Interviewer: The target is small ribosomal subunit protein bS6 from a Chloroflexota bacterium: MAQGETEYEIMVVLHPDIVGEQVDERMAHLRGTLTQHGNDVTEVIDWGRRRLAYPIKQSYEGHYLIAHYDGGADARRDELEQSLLIDEQVLRHLIVRRDH

The starting minibinder is: QLEKYKQAEIPAEVDPAFVQVIRAYAMYKLGIDPDTLFIVRDGDRFLLKVPADKDLSIEVDADNTATVTVTKDGKTVTVIQNLDDQ

Predicted starting complex, target first:
Amino acid sequence: MAQGETEYEIMVVLHPDIVGEQVDERMAHLRGTLTQHGNDVTEVIDWGRRRLAYPIKQSYEGHYLIAHYDGGADARRDELEQSLLIDEQVLRHLIVRRDH
Amino acid sequence: QLEKYKQAEIPAEVDPAFVQVIRAYAMYKLGIDPDTLFIVRDGDRFLLKVPADKDLSIEVDADNTATVTVTKDGKTVTVIQNLDDQ
């Protein structure tokens, strides 16, 4: 039986229409989505609204969320990514694996 | 001499949204000013360069999978992203 010990970070760029307490709702949603797909979330960070050097889906700003999580043997990265891809409020995501 | 690719020169093989998020991650994790990042052509591949003793590279293979390596002060972070899902 394999145990999860791989650490990940995910950066999610949200549409700039997400403001105020909607940010808290999106942070909870990100935690839930990660947990639903077998990950153990250690932290979710509201990194804030930032200008984009290049527009994404015609937006020149984005609201950045970051989560730190551990992936387990049952984690399904492809299902996680599909969930993010179909979400119209998510402009882009990036998953980083920590190998050290 | 390296050429800057800030807005209009992102190569067709590289999704601009992916480059933008890599720039954001470099600022978040490594403290690199994203305005100092630029894409340069290196043979058959494209690199995302930073000033001084830092490297950020993007390689795109035949299945449209990007491998991004960021090195600062001897620490390396590697990101693997399938571009077809974007």
């Amino acid at each position: 039986m394999a145990q999860g010990e791989t650490e990940y970070e995910i950066m999610v760029v949200l549409h700039p229409d997400i403001v105020g307490e909607q940010v808290d709702e999106r942070m909870a949603h990100l935690r839930g989505t990660l947990t639903q797909h077998g990950n153990d979330v250690t932290e979710v960070i509201d990194w804030g609204r930032r200008r984009l050097a290049y527009p994404i889906k015609q937006s020149y700003e984005g609201h950045y969320l970051i989560a730190h999580y551990d992936g387990g043997a049952d984690a399904r990265r492809d299902e996680l990514e599909q969930s993010l891809l179909i979400d119209e409020q998510v402009l882009r995501h990036l998953i980083v694996r920590r190998d050290h | 001499q390296l050429e800057k690719y800030k807005q209009a020169e992102i190569p067709a093989e590289v999704d601009p949204a992916f480059v933008q998020v890599i720039r954001a991650y470099a600022m978040y994790k490594l403290g690199i000013d994203p305005d100092t990042l630029f894409i340069v052509r290196d043979g058959d591949r494209f690199l995302l360069k930073v000033p001084a003793d830092k490297d950020l590279s993007i390689e795109v293979d035949a299945d449209n999978t990007a491998t991004v390596t960021v090195t600062k002060d001897g620490k390396t972070v590697t990101v693997i992203q399938n571009l077809d899902d974007q």

Designer: All structures and outcomes here are computed predictions about the interface, not measurements.

Interviewer: Does the binder replacement K29H strengthen predicted binding?

Designer: No, it weakens it. K29, on the binder's first helix, forms a salt bridge with target E9, though near the like-charged R98. Histidine is shorter and mostly neutral, but the candidate has no reliable pose, so the cause is uncertain.

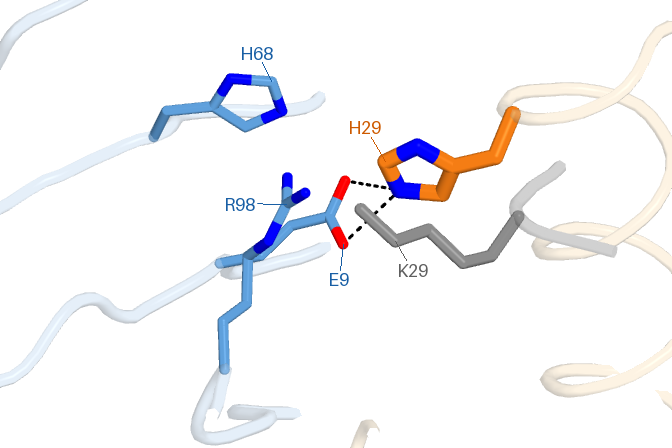
K29H with target E9, H68 and R98, showing the old side chain in gray, the new in orange and target residues in blue. Here and below, any dashes link polar atoms that lie close in one sampled model; a bond that most other predictions lack is treated as absent in the text.

Interviewer: What does Q20D/Y25F/Y28F do to predicted affinity?

Designer: It lowers it. In the template, still the starting design, these helix residues hydrogen-bond to the target: Q20 to the A53 and Y54 backbone, Y25 to E9, and Y28 to H68. The replacements remove those donors, which may explain why no convincing complex emerges.

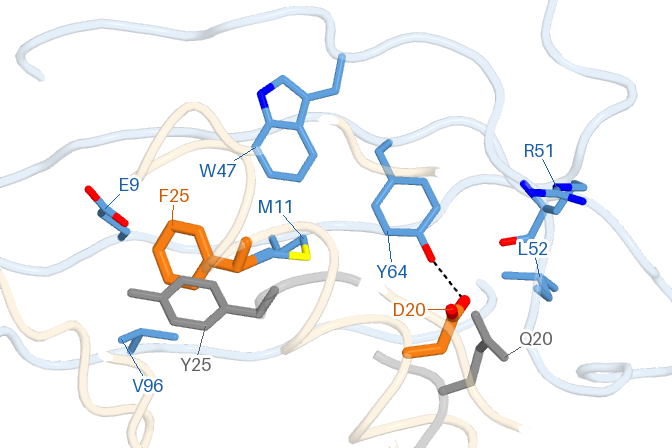
Q20D and Y25F with target E9, M11, L52 and V96.

Interviewer: Does Q20R make the modelled binder stickier?

Designer: No, less sticky, and its placement becomes uncertain. Glutamine nestles against target L52, A53 and I56 while bonding to that loop's backbone. Long, charged arginine probably cannot reproduce the fit.

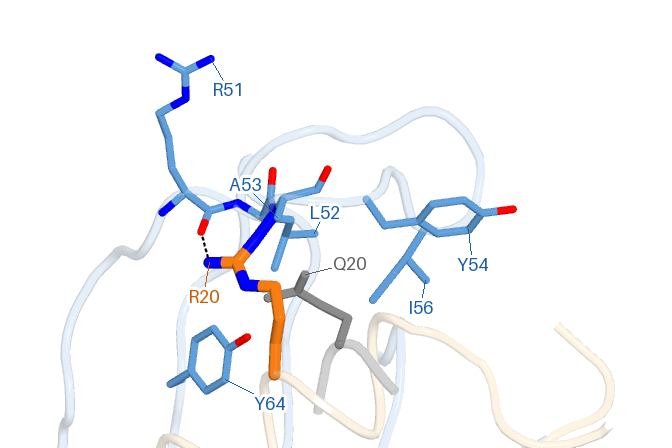
Q20R with target L52, A53, Y54 and I56.

Interviewer: Is predicted binding stronger or weaker with A17R/A24R/I80R?

Designer: Weaker, with no dependable pose. Binder A17 sits against target I56 and R92, A24 against M11 and Y64, and strand residue I80 bonds through its backbone to target R77. Arginines could crowd the alanine sites or repel the target's arginines.

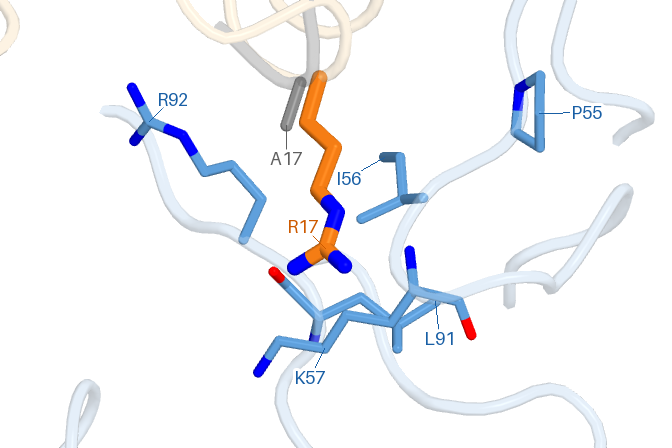
A17R, laid onto the template's pose, with target I56, K57 and R92.

Interviewer: True or false: D85F would impair predicted recognition of the target?

Designer: False; it stays steady. Binder loop residue D85 only grazes target L85, and phenylalanine finds no lasting contact. The template is unchanged.

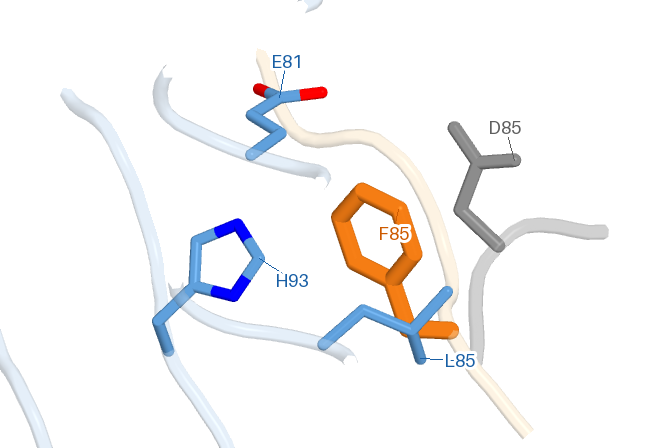
D85F with target E81, L85 and H93.

Interviewer: Does F18A/A24Y/Q86Y strengthen computed binding?

Designer: No, it gets weaker, and the pose is unresolved. Binder F18 rests on target R92 and L94, and terminal Q86 hydrogen-bonds to R92. Both side chains change, while tyrosine may overfill position 24; their effects cannot be separated.

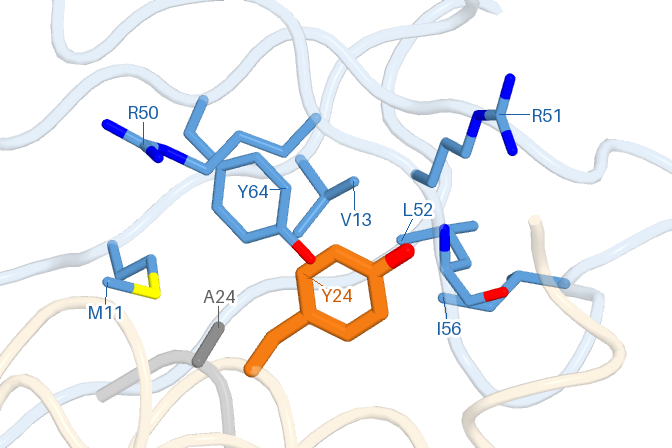
A24Y, laid onto the template's pose, with target M11 and Y64.

Interviewer: What does A17F do to expected affinity?

Designer: It lowers it. No trustworthy pose remains, but the space alanine occupies beside target I56 and R92 may be too tight for a ring.

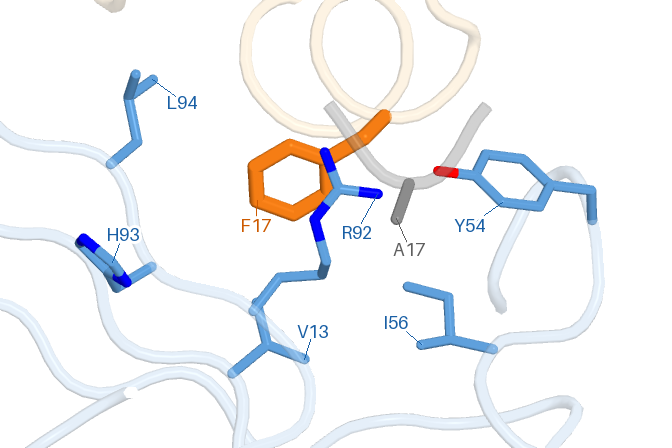
A17F with target Y54, I56 and R92.

Interviewer: Is Q20M predicted to make the binder stickier?

Designer: No, less sticky, with uncertain docking. Methionine is roughly glutamine's size but lacks its amide, suggesting that the hydrogen bonds to the target backbone matter.

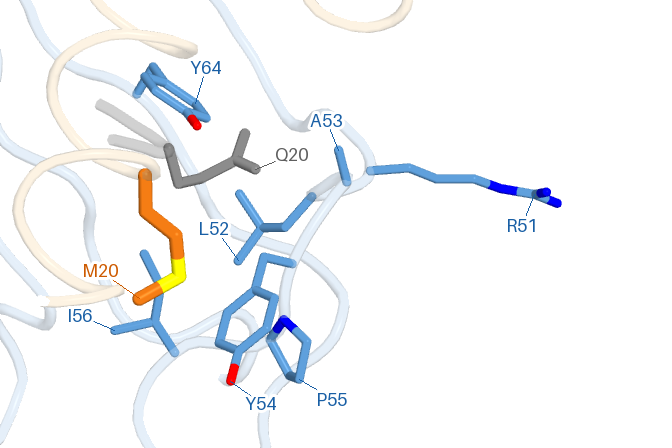
Q20M, laid onto the template's pose, with target L52, A53 and Y54.

Interviewer: Which describes modelled binding for M27D/Y28F/V77F, stronger or weaker?

Designer: Weaker, without a settled pose. Binder M27 lies against target W47 and R50, and strand residue V77 against target V96. Aspartate offers less nonpolar surface, F77 adds bulk, and F28 cannot hydrogen-bond to target H68. Any could contribute.

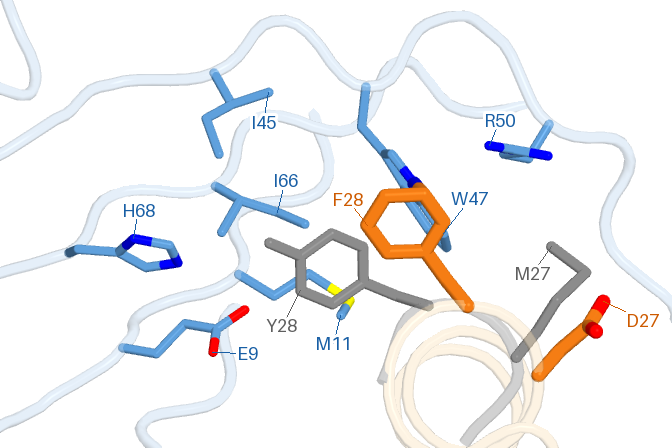
Y28F and M27D with target W47, R50 and H68.

Interviewer: Would D15N/I22V/Q81A impair predicted recognition?

Designer: It would. The binder gives up the loop charge paired with target R92, shortens a helix side chain touching target L94, and trims Q81, which skims the target's strand. Without a credible pose, the blame stays unassigned.

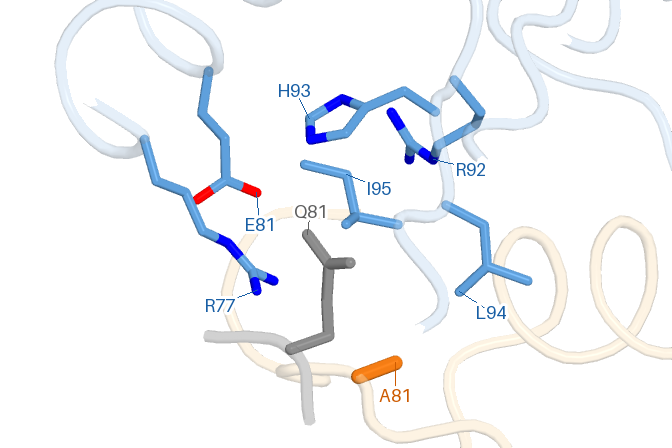
Q81A with target R92, L94 and I95.

Interviewer: Does Q20L strengthen predicted binding?

Designer: No, it weakens it, again leaving no reliable pose. Leucine could pack against the target loop but cannot bond to its backbone. Every replacement tried here is consistent with a need for glutamine's reach and amide.

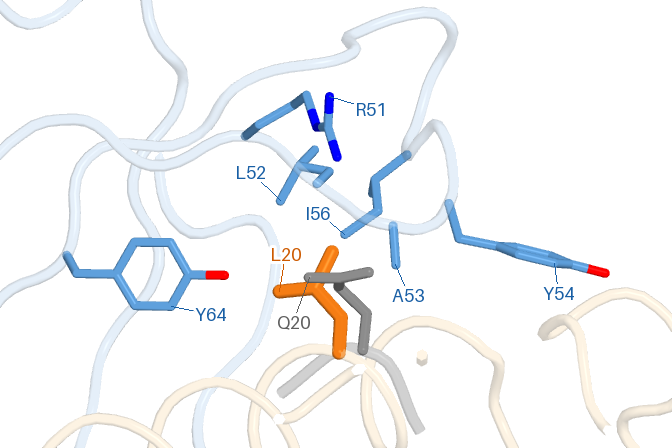
Q20L with target L52, A53, Y54 and I56.

Interviewer: What does A24S do to computed affinity?

Designer: It raises it, and this candidate becomes the template. Serine keeps alanine's packing against target M11 and Y64 and adds a hydrogen bond to Y64. A small hydroxyl seems to fit where arginine or tyrosine may not. Binder Q20 and R23 also gain contact with target Y54, while some packing elsewhere is lost.

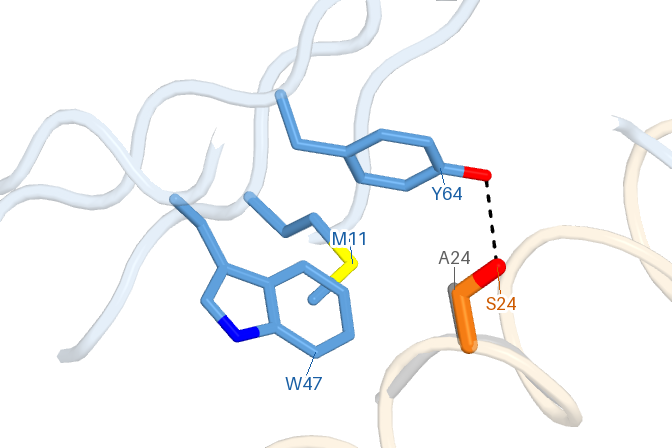
A24S with target M11, W47 and Y64.

Interviewer: Does K54A, in a binder loop, make the modelled binder stickier?

Designer: Yes, stickier, so it joins the template. Neither side chain consistently touches the target, so direct contacts don't explain the gain. The pose shifts: binder A17 moves from target I56 to Y54, and binder Q20 gains a hydrogen bond to target Y64.

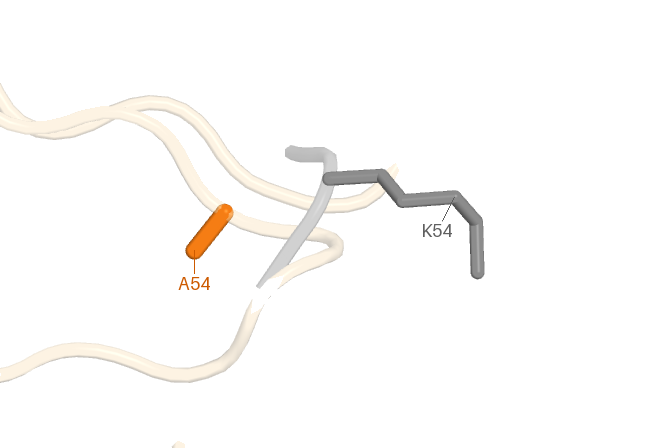
K54A, with the old binder laid onto the new pose and no target residue close enough to draw.

Interviewer: Stronger or weaker: what is the prediction for R23I/F46Y/A52E?

Designer: Far stronger, and all three carry forward. On a binder strand, Y46 keeps phenylalanine's packing against target Y54 and adds a hydrogen bond to it. I23 loses arginine's contact with target A53, and loop position 52 stays uninvolved. Binder P34 and D35 newly engage target W47 and R51, while D15 loses its salt bridge. The hydroxyl plausibly helps, but no candidate isolates it.

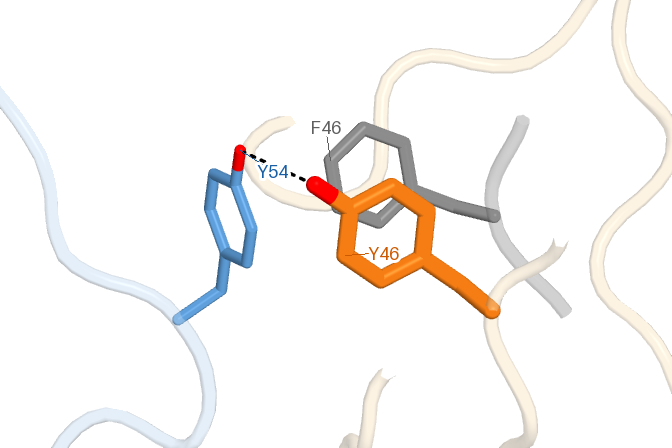
F46Y with target Y54.

Interviewer: True or false: F18Q/Y28H/Y46D would impair modelled recognition?

Designer: True. Q18 only brushes target R92, and D46 abandons target Y54. H28 hydrogen-bonds to target W47 instead of H68 and no longer reaches I45. Lost aromatic packing probably outweighs the return of binder D15's salt bridge.

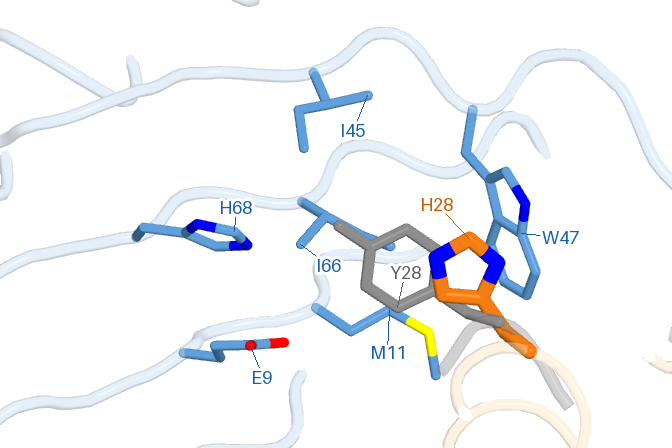
Y28H with target I45, W47, I66 and H68.

Interviewer: Does P16W strengthen predicted binding?

Designer: No, it gets weaker. Both residues touch target Y54, while binder A17 slips from Y54 to I56. Proline may better suit the start of the helix, but the contacts give no clear explanation.

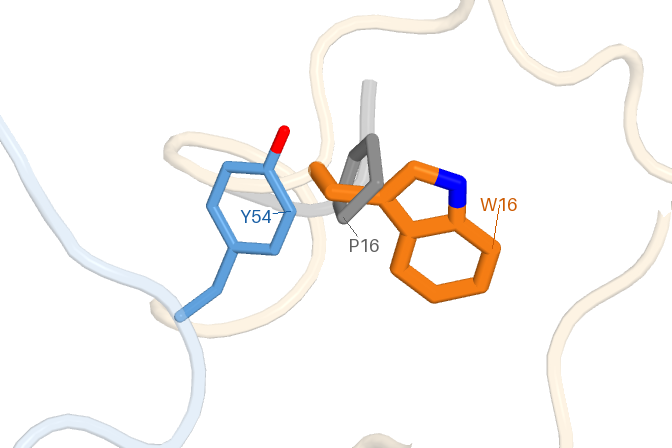
P16W with target Y54.

Interviewer: What does F18P do to expected affinity?

Designer: Nothing meaningful, so the template keeps F18. Proline retains contact with target R92 but not L94, suggesting the ring is dispensable. A helix's first turn often tolerates proline.

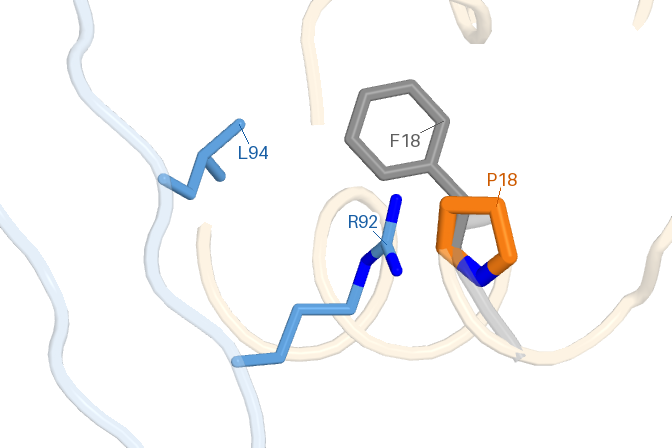
F18P with target R92 and L94.

Interviewer: Is the binder predicted to be stickier with S24P/K29R/I39M?

Designer: No, far less sticky. R29 loses the salt bridge to target E9 yet stays near positive R98. On a binder strand, M39 largely loses isoleucine's packing against target A53 and Y54. Position 24 touches the target only lightly before and after, but a mid-helix proline could distort the helix. Any of these may contribute.

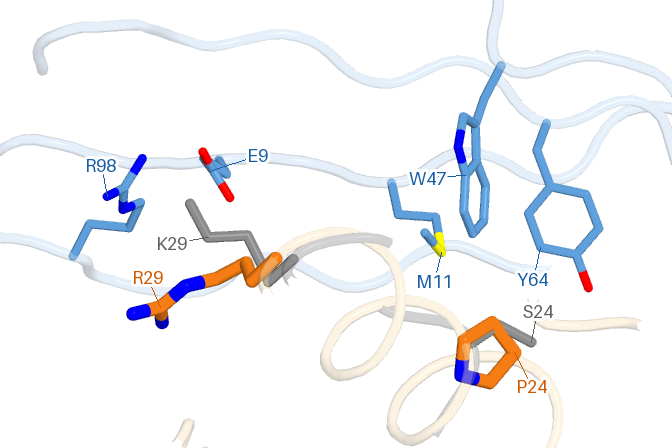
K29R and S24P with target E9, M11, Y64 and R98.

Interviewer: Is computed binding stronger or weaker with K29F?

Designer: Neither; about equal, so K29 stays. Phenylalanine lies against target E9 and H68, while the salt bridge and binder Y28's bond to H68 disappear. New packing and relief from target R98's repulsion may compensate, so a positive charge appears optional in this template.

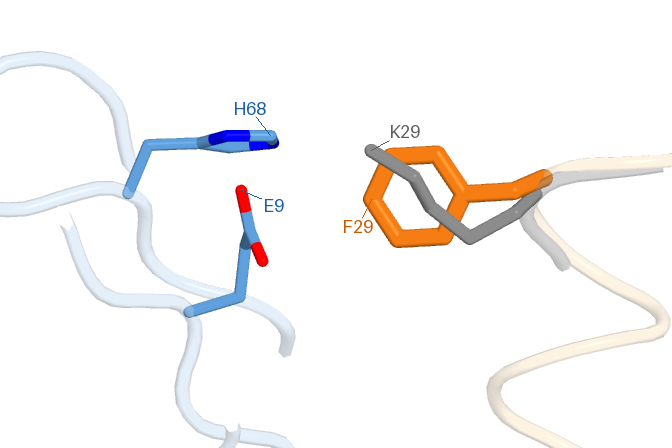
K29F with target E9 and H68.

Interviewer: Which design is best overall?

Designer: The one carrying R23I/A24S/F46Y/A52E/K54A, with a confidently modelled interface and far better predicted binding than the start: QLEKYKQAEIPAEVDPAFVQVIISYAMYKLGIDPDTLFIVRDGDRYLLKVPEDADLSIEVDADNTATVTVTKDGKTVTVIQNLDDQ

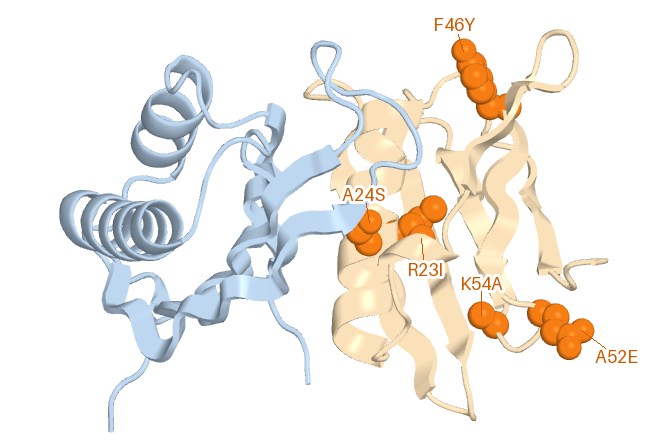
The final complex, with the target pale blue, the binder pale orange and side chains that differ from the start as orange spheres.

Interviewer: What does this target want from a binder?

Designer: The predictions favor a helix laying nonpolar side chains, binder V21 and I22, on the target's sheet around L94. Binder tyrosines 25 and 28 combine packing with hydrogen bonds to target E9 and H68. Glutamine is favored at 20, bonding to the backbone of target A53 and Y54.

Around target Y54, the favored design places P16, A17, I39 and a hydrogen-bonding Y46, while its loop from D33 to L37 engages target W47, R50 and R51. Position 24 prefers something small, with serine ahead of alanine, although its hydrogen bond does not persist in the final complex.

Binder position 18 tolerates proline, and 29 accepts lysine or phenylalanine, though histidine fares worse in the starting design. The predictions disfavor replacing Q20 or adding large rings at 16 or 17. Less certainly, since the evidence comes from combined replacements, they disfavor bulk or proline at 24 and removing the interface tyrosines.